Biochemist: The target is TsaB, the tRNA (adenosine(37)-N6)-threonylcarbamoyltransferase complex dimerization subunit type 1, from an unclassified Pararhizobium.

Target sequence: MIQLSIDTCNSLCAVALSRWQNDRLQLLAQDTRDLGRGHAEVLIGQIARLLADSGLRAADLQRIAVTTGPGSFTGQRVGLAAARVLSASLNIEAVGVGVLDALVRQAAGKNPSARTFCAICDARRDAAYVKAVDRDGAVRIEASLIQISDLTARIDALPHPLCLIGSGVSLIEAATELAQSPGRQCLDTAFPDIATIAELGHTMNAADNPARPLYLRGADAKPQSAKHVLRPVATAHHEVSL

Starting minibinder: MSFLERIDKLYREVIEIIQRVDKEIDKAMKESSDDDEVEEKEKEIEKNIEKLMKQLQKLIKKIKKDFEED

A model of the two together, with the target as the first chain:
């Protein structure tokens, strides 16, 4: 199954072509550009070049994965609009991938000994979008918007060893005048890799994960289960029995 | 016009609307100290964008069927 993956939620404009084979991501091609702005003008041309350089046509695509946020208002919707237009035109499914979930997955890959993974995205106005998940898939902080001043105590209360990731990590460090704590690692990764997004996109159910903006503003946002986010790649040869 | 060029044209029409709305939200945030008022406006806008996207997807499927004579 050939998948196109798209992330335009933040300053990066990232695309990838991939297959899921033998319970592993086979990355065929990728292109990530740090545009800041102008994602809309570049994205379709970027996809066209990626397909051409890989010897593929748009008609060869069988699935689209696209990030749903959090991110800038326009940035989130650039990728989502492209994915939904392509999905309708090619008659293929599109799956939504949360940025916080992709960051958690990436942290778990980089620091597998950690007990808890906490993704933090800068939301401006001294707030952050946050999700924290234990290695076993238990959600400790549901995906939500939290003031930085409230978040520092909640992070300190998480089970250790703790791994922090995302664009908001520097805000926590600044707010606490952070001293290194035993068992706390801060990753220098602001945005998820397109390969991690592609991996989640291949393994997620599109019916349960629509290509629509993630709604984290408001008291009643309902997070998804995190067990699929932390599933080991080596066990993907079998159906996940849970 | 190639397939991806047609996609680019359709999608950019929608993006122009989204960019205009983004500027209006940004202006409202700068002029208002009431975050709840801005958030309520954003939720209403999200509903309208979703309706637009669903209508566009339906239209694309109809147009594709009508123009497959090339």
């Amino acid at each position: 199954m050939i998948q196109l993956s798209i992330d335009t939620c933040n300053s990066l404009c990232a695309v990838a072509l991939s297959r899921w084979q033998n319970d592993r991501l086979q990355l065929l091609a990728q292109d990530t550009r740090d545009l800041g702005r102008g994602h809309a003008e570049v994205l379709i041309g970027q996809i066209a070049r990626l397909l051409a350089d890989s010897g593929l046509r748009a008609a060869d695509l069988q699935r689209i994965a696209v990030t749903t946020g959090p991110g800038s208002f326009t940035g989130q919707r650039v990728g989502l609009a492209a994915a939904r237009v392509l999905s309708a035109s090619l008659n293929i499914e599109a799956v939504g991938v949360g940025v916080l979930d992709a960051l958690v997955r990436q942290a778990a890959g980089k620091n597998p000994s950690a007990r808890t993974f906490c993704a933090i995205c800068d939301a401006r106005r001294d707030a952050a979008y946050v999700k924290a998940v234990d290695r076993d898939g238990a959600v400790r902080i549901e995906a939500s918007l939290i003031q930085i001043s409230d978040l520092t105590a909640r992070i300190d209360a998480l089970p250790h060893p703790l791994c922090l990731i995302g664009s908001g990590v520097s805000l926590i460090e600044a707010a606490t005048e952070l001293a290194q704590s035993p068992g706390r690692q801060c990753l220098d990764t602001a945005f998820p890799d397109i390969a991690t997004i592609a991996e989640l996109g291949h393994t997620m159910n599109a019916a349960d994960n629509p290509a629509r903006p993630l709604y984290l503003r408001g008291a009643d946002a309902k997070p998804q289960s995190a067990k699929h986010v932390l599933r080991p790649v080596a066990t993907a040869h079998h159906e996940v029995s849970l | 016009m190639s397939f991806l060029e047609r996609i680019d044209k359709l999608y950019r029409e929608v993006i122009e609307i989204i960019q205009r709305v983004d500027k209006e939200i940004d202006k409202a945030m700068k002029e208002s100290s009431d975050d709840d008022e801005v958030e309520e406006k954003e939720k209403e806008i999200e509903k309208n964008i979703e309706k637009l996207m669903k209508q566009l997807q339906k239209l694309i499927k109809k147009i594709k069927k009508d123009f497959e004579e090339d």

Structural biologist: Every structure and binding effect here is computed; none is measured.

Biochemist: The first trial is F3K+D22L. Binder F3 rests against target A58, S89 and L90, while D22 touches F73 and hydrogen-bonds to T74. Do these swaps make binding less effective?

Structural biologist: Yes, far less, by prediction. No reliable pose emerges. Putting lysine's charge in a largely nonpolar patch may be costly, though D22L could contribute.

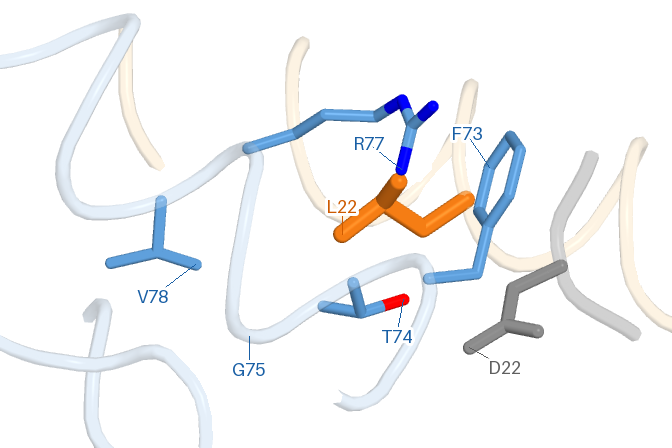
D22L, overlaid on the earlier pose near target F73 and T74, with the old side chain gray, the new one orange and target residues blue. Each close-up shows one of several predicted models, with close polar atoms joined by dashes; some don't hold up in repeat predictions, and the text doesn't count them.

Biochemist: Binder I49 touches target F73, and K61 touches A88. What is the net effect of I49L+K61D?

Structural biologist: A large predicted loss. L49 only grazes target R77, and D61 has no lasting partner. Both side chains may fit their spots less well.

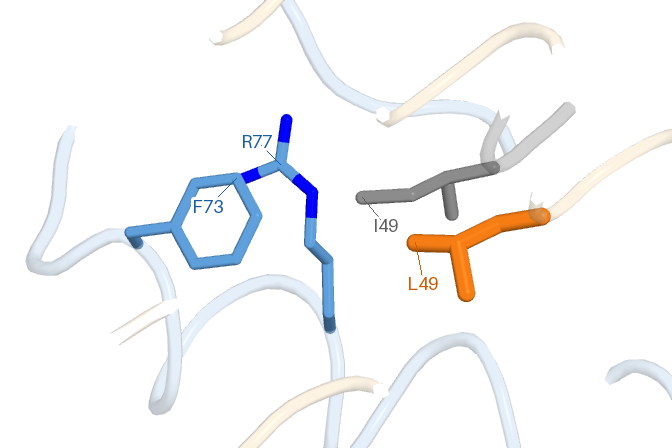
I49L beside target F73 and R77.

Biochemist: Is Y11H+I49T+M53D worth it? Binder Y11 sits among target I44, V78, A81 and A82 and hydrogen-bonds to A40's backbone. I49 meets F73, and M53 meets A81 and R84.

Structural biologist: Not for binding; little change is expected, so the start stays. H11 hydrogen-bonds to target V78's backbone, and T49 keeps F73. D53 bonds to Y215 and takes over binder E46's salt bridge to R77, so gains and losses may cancel.

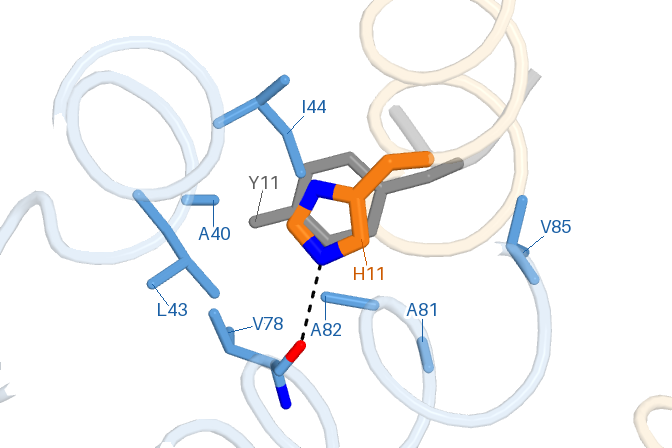
Y11H among target A40, I44, V78, A81 and A82.

Biochemist: Binder R12 lies against target E41, and E46 pairs with R77 and touches Y215. Is R12E+E46K likely to reinforce the interaction?

Structural biologist: No, it is predicted to be badly undermined, with no trustworthy pose. Each reversal would set like charges together, a plausible cause.

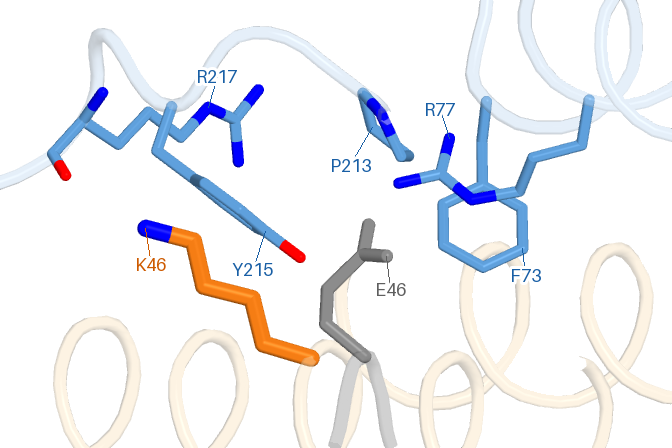
E46K, overlaid on the earlier pose near target R77 and Y215.

Biochemist: E46Q+Q57D alters that same glutamate, plus binder Q57, which touches target A88 and hydrogen-bonds to R84's side chain and backbone. Is binding less effective?

Structural biologist: Yes, much less in the prediction. Neutral Q46 loses the R77 bridge and just brushes Y215. D57 bridges to R84, but binder E50 stops doing so, so the new pairing may merely displace an old one.

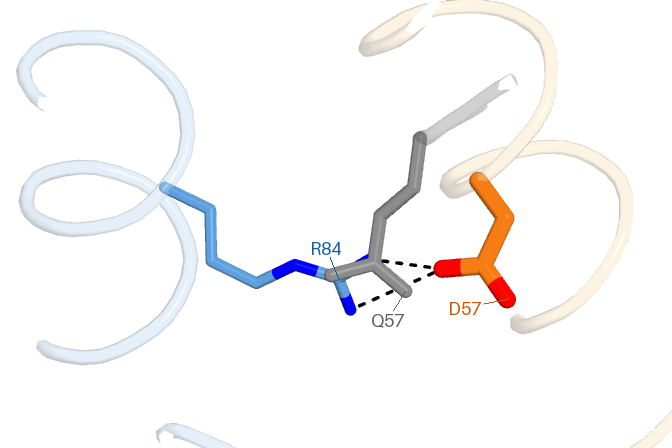
Q57D beside target R84, with the old binder overlaid on the new pose.

Biochemist: What is the net effect of I7V+Q57D+I60L? Besides Q57's hold on target R84, binder I7 contacts V85 and L86, and I60 contacts V85, A88 and S89.

Structural biologist: A predicted loss. V7 lets go of V85, L60 lets go of S89, and D57 again takes R84 from binder E50. Packing along this target helix seems looser.

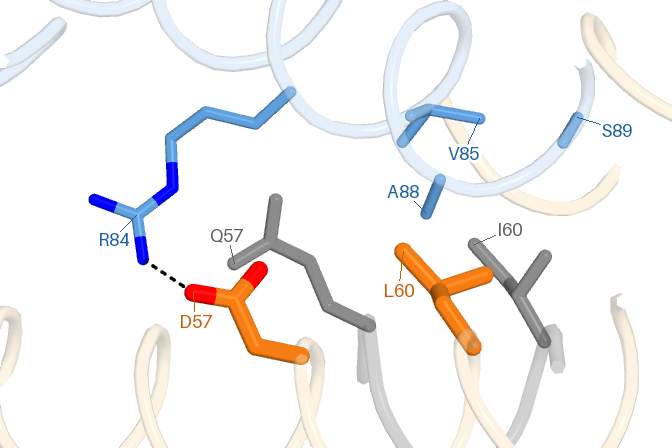
I60L and Q57D against target R84, V85, A88 and S89.

Biochemist: Is I7V+D22K worth it? Binder I7 lies on target V85 and L86, and D22 meets F73 and T74.

Structural biologist: Probably, yes. A gain is predicted, and this becomes the running best. V7 keeps both partners, while K22 touches F73 without the T74 hydrogen bond. The contacts don't explain the gain, and neither swap can be credited alone.

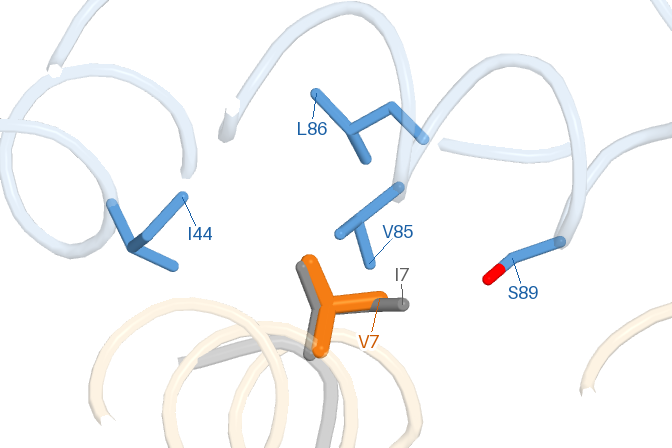
I7V near target V85 and L86.

Biochemist: Is Y11H+V21H+I63H likely to reinforce the interaction? Binder Y11 occupies the pocket between target A40 and A82, V21 touches F73, and I63 has no regular partner.

Structural biologist: Yes, it is predicted to, and these swaps join the running best. H11 keeps the pocket contacts and hydrogen-bonds to V78's backbone; H21 and H63 make no lasting contact. Binder F3 gains target L86, V7 gains I44, and L10 gains V85. The smaller ring may let the helix settle closer, but Y11H brought no net gain with its earlier companions, so the credit is shared.

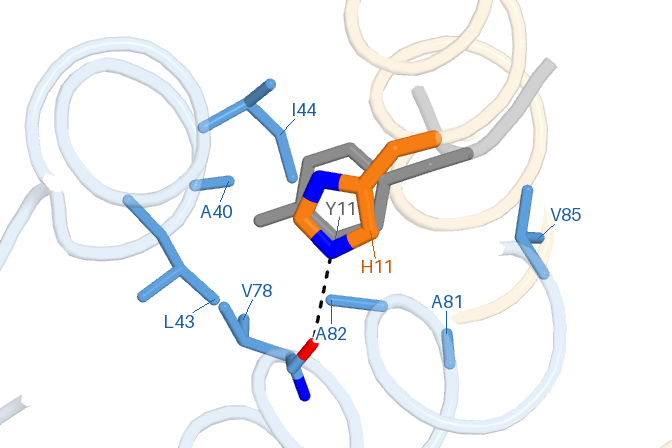
Y11H among target A40, I44, V78, A81 and A82.

Biochemist: Binder L4 touches target A48 and A58, while D35 and N48 have no steady partners in the running best. Does L4M+D35S+N48I make binding less effective?

Structural biologist: Yes, a steep drop is predicted. M4 shifts to target I47, A48 and L86, S35 skims R217, and I48 stays unengaged. Binder F3 loses L86 and H11 loses A40, so methionine may crowd the helix out of place, though it isn't tested alone.

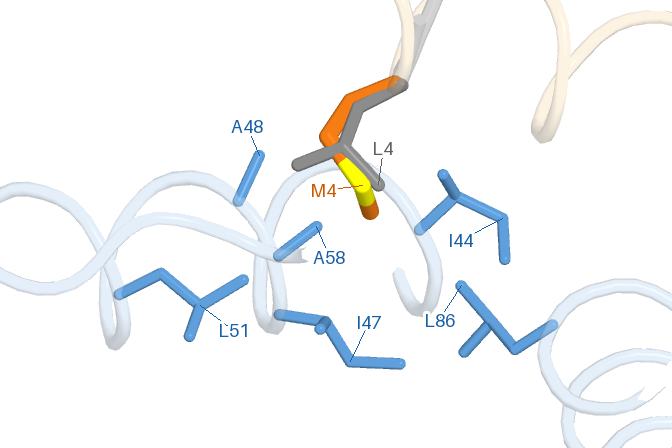
L4M near target I47, A48, A58 and L86.

Biochemist: What is the net effect of Q19R+Q57D+I60L? Binder Q19 grazes target T74, Q57 holds R84 and A88, and I60 covers V85, A88 and S89.

Structural biologist: A large computed loss, even though R19 forms a salt bridge with target E41 and D57 one with R84. Q57's hydrogen bonds go, L60 misses S89, and binder K43 loses its bridge to target D220. The new bridges apparently cannot compensate.

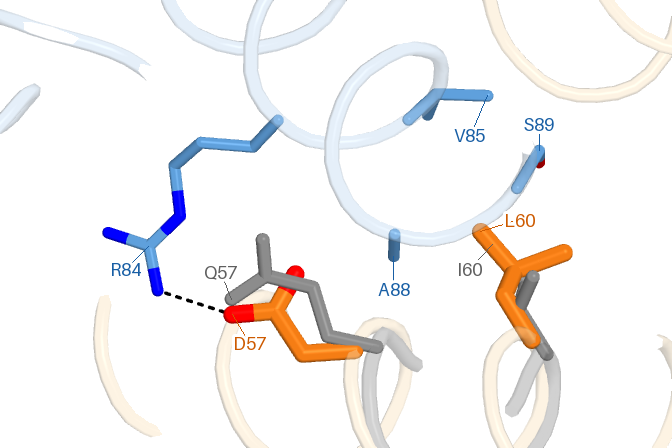
I60L and Q57D against target R84, V85, A88 and S89.

Biochemist: Is F3M+K61N worth it? Binder F3 now spans target A58, L86, S89 and L90, and K61 rests on A88.

Structural biologist: Probably not; binding is predicted to fall. M3 keeps only S89 and L90, N61 hardly reaches A88, and binder Q57 loses its hydrogen bonds to R84. A flexible chain may cover this patch less well than a broad ring.

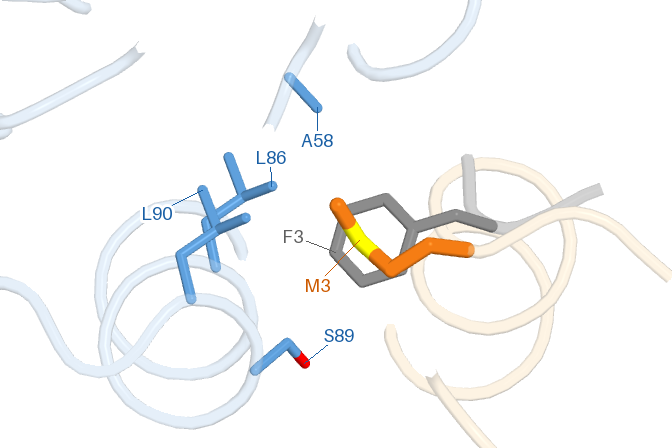
F3M near target A58, L86, S89 and L90.

Biochemist: Binder D8 touches target I44, and K64 currently has no stable contact. Is D8A+K64R likely to reinforce the interaction?

Structural biologist: No, the prediction leaves it about as is, and the running best stands. A8 still touches I44, suggesting the charge is dispensable. R64 reaches target S89 and N91 and hydrogen-bonds to A88's backbone, while binder R12 loses its bond to E41's backbone.

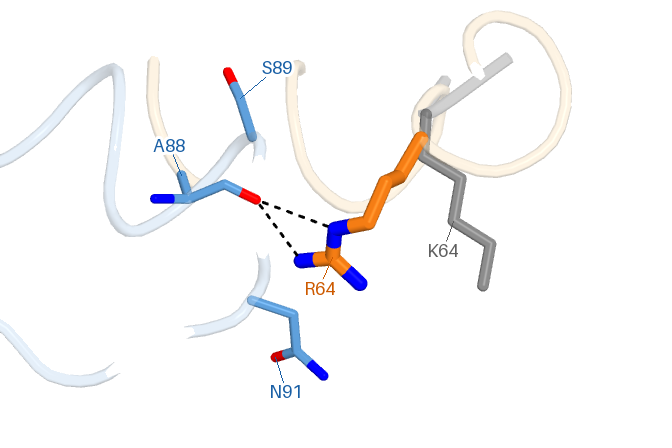
K64R near target A88, S89 and N91.

Biochemist: Binder K22 leans on target F73, I45 brushes it, and E50 bridges to R84 and touches R212. Does K22W+I45Y+E50Q make binding less effective?

Structural biologist: Yes, far less by prediction, and no dependable pose forms. The bulky rings may crowd F73, and glutamine cannot keep the salt bridge. Either could be responsible.

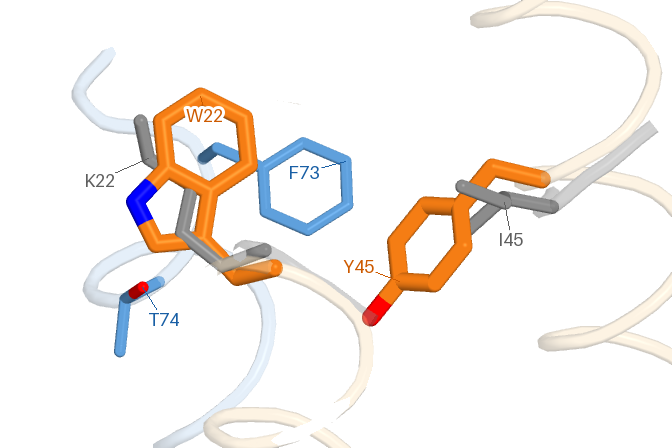
K22W and I45Y near target F73 and T74.

Biochemist: Binder I49 contacts target F73, and Q57 holds R84 and A88. What is the net effect of I49V+Q57V?

Structural biologist: A predicted loss. V49 leaves F73 and barely meets R77, while V57 keeps only A88. Valine's side chain cannot hydrogen-bond to R84, which probably contributes.

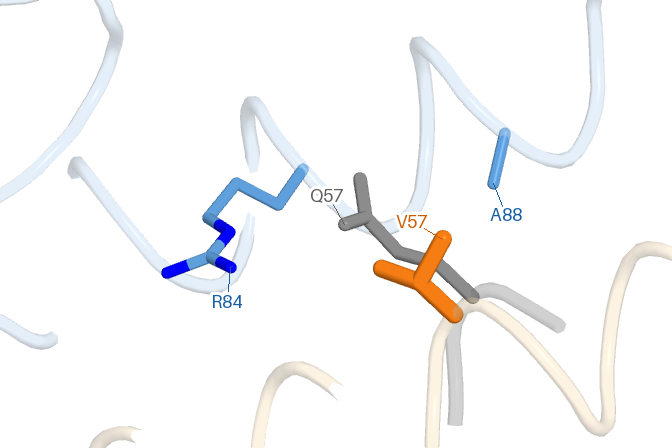
Q57V beside target R84 and A88.

Biochemist: Is D8A+L10E+K64R worth it? Binder D8 touches target I44, L10 touches V85, and K64 is unengaged.

Structural biologist: Not for binding; no real change is expected, so it isn't kept. A8 retains I44, E10 skims V85 and S89, and R64 touches N91. Since D8A+K64R is also neutral, L10's packing seems to matter little.

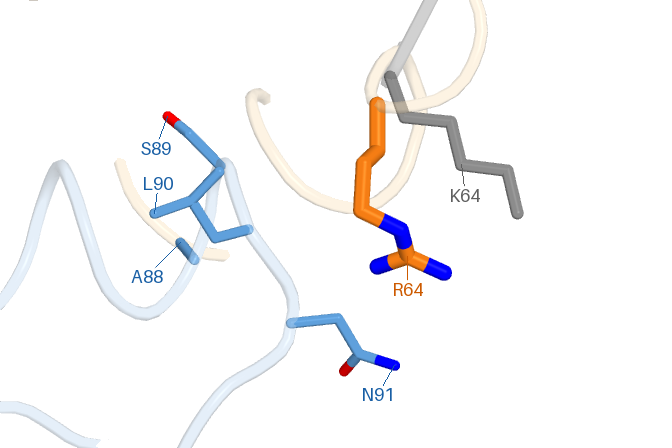
K64R near target S89 and N91.

Biochemist: Which design is best overall?

Structural biologist: The one carrying I7V+Y11H+V21H+D22K+I63H. It is predicted to bind far better than the start, with a confidently modelled interface.

Final sequence: MSFLERVDKLHREVIEIIQRHKKEIDKAMKESSDDDEVEEKEKEIEKNIEKLMKQLQKLIKKHKKDFEED

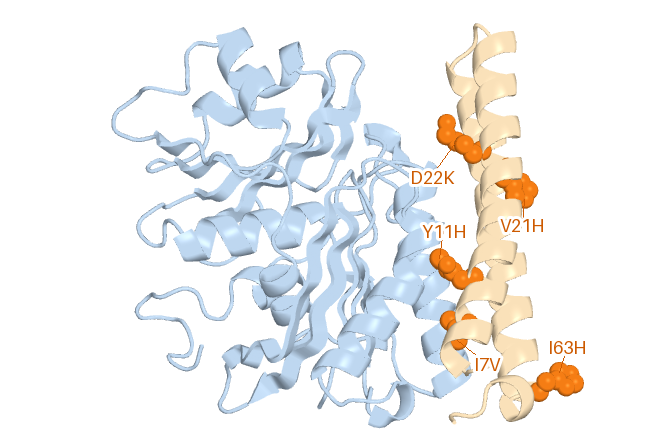
The final complex, with the target pale blue, the binder pale orange and side chains that differ from the start as orange spheres.

Biochemist: So what does this target want from a binder?

Structural biologist: The predictions favor nonpolar binder side chains F3, L4, V7 and I60 over the patch around target A58 and V85 to L90. Histidine suits position 11, fitting the pocket and bonding to target V78's backbone. Binder I18, I25, I49 and the stem of K22 surround target F73. The target's R77 and R84 favor acidic partners, here binder E46 and E50, with Q57 hydrogen-bonding to R84. Binder positions 8, 10 and 64 look tolerant.

Swaps come in groups, so individual blame is uncertain. Still, the predictions argue against removing or reversing the charges at binder 46 and 50, shortening Q57 or K61, replacing F3's ring, or adding bulky rings beside target F73. An extra salt bridge does not by itself predict better binding.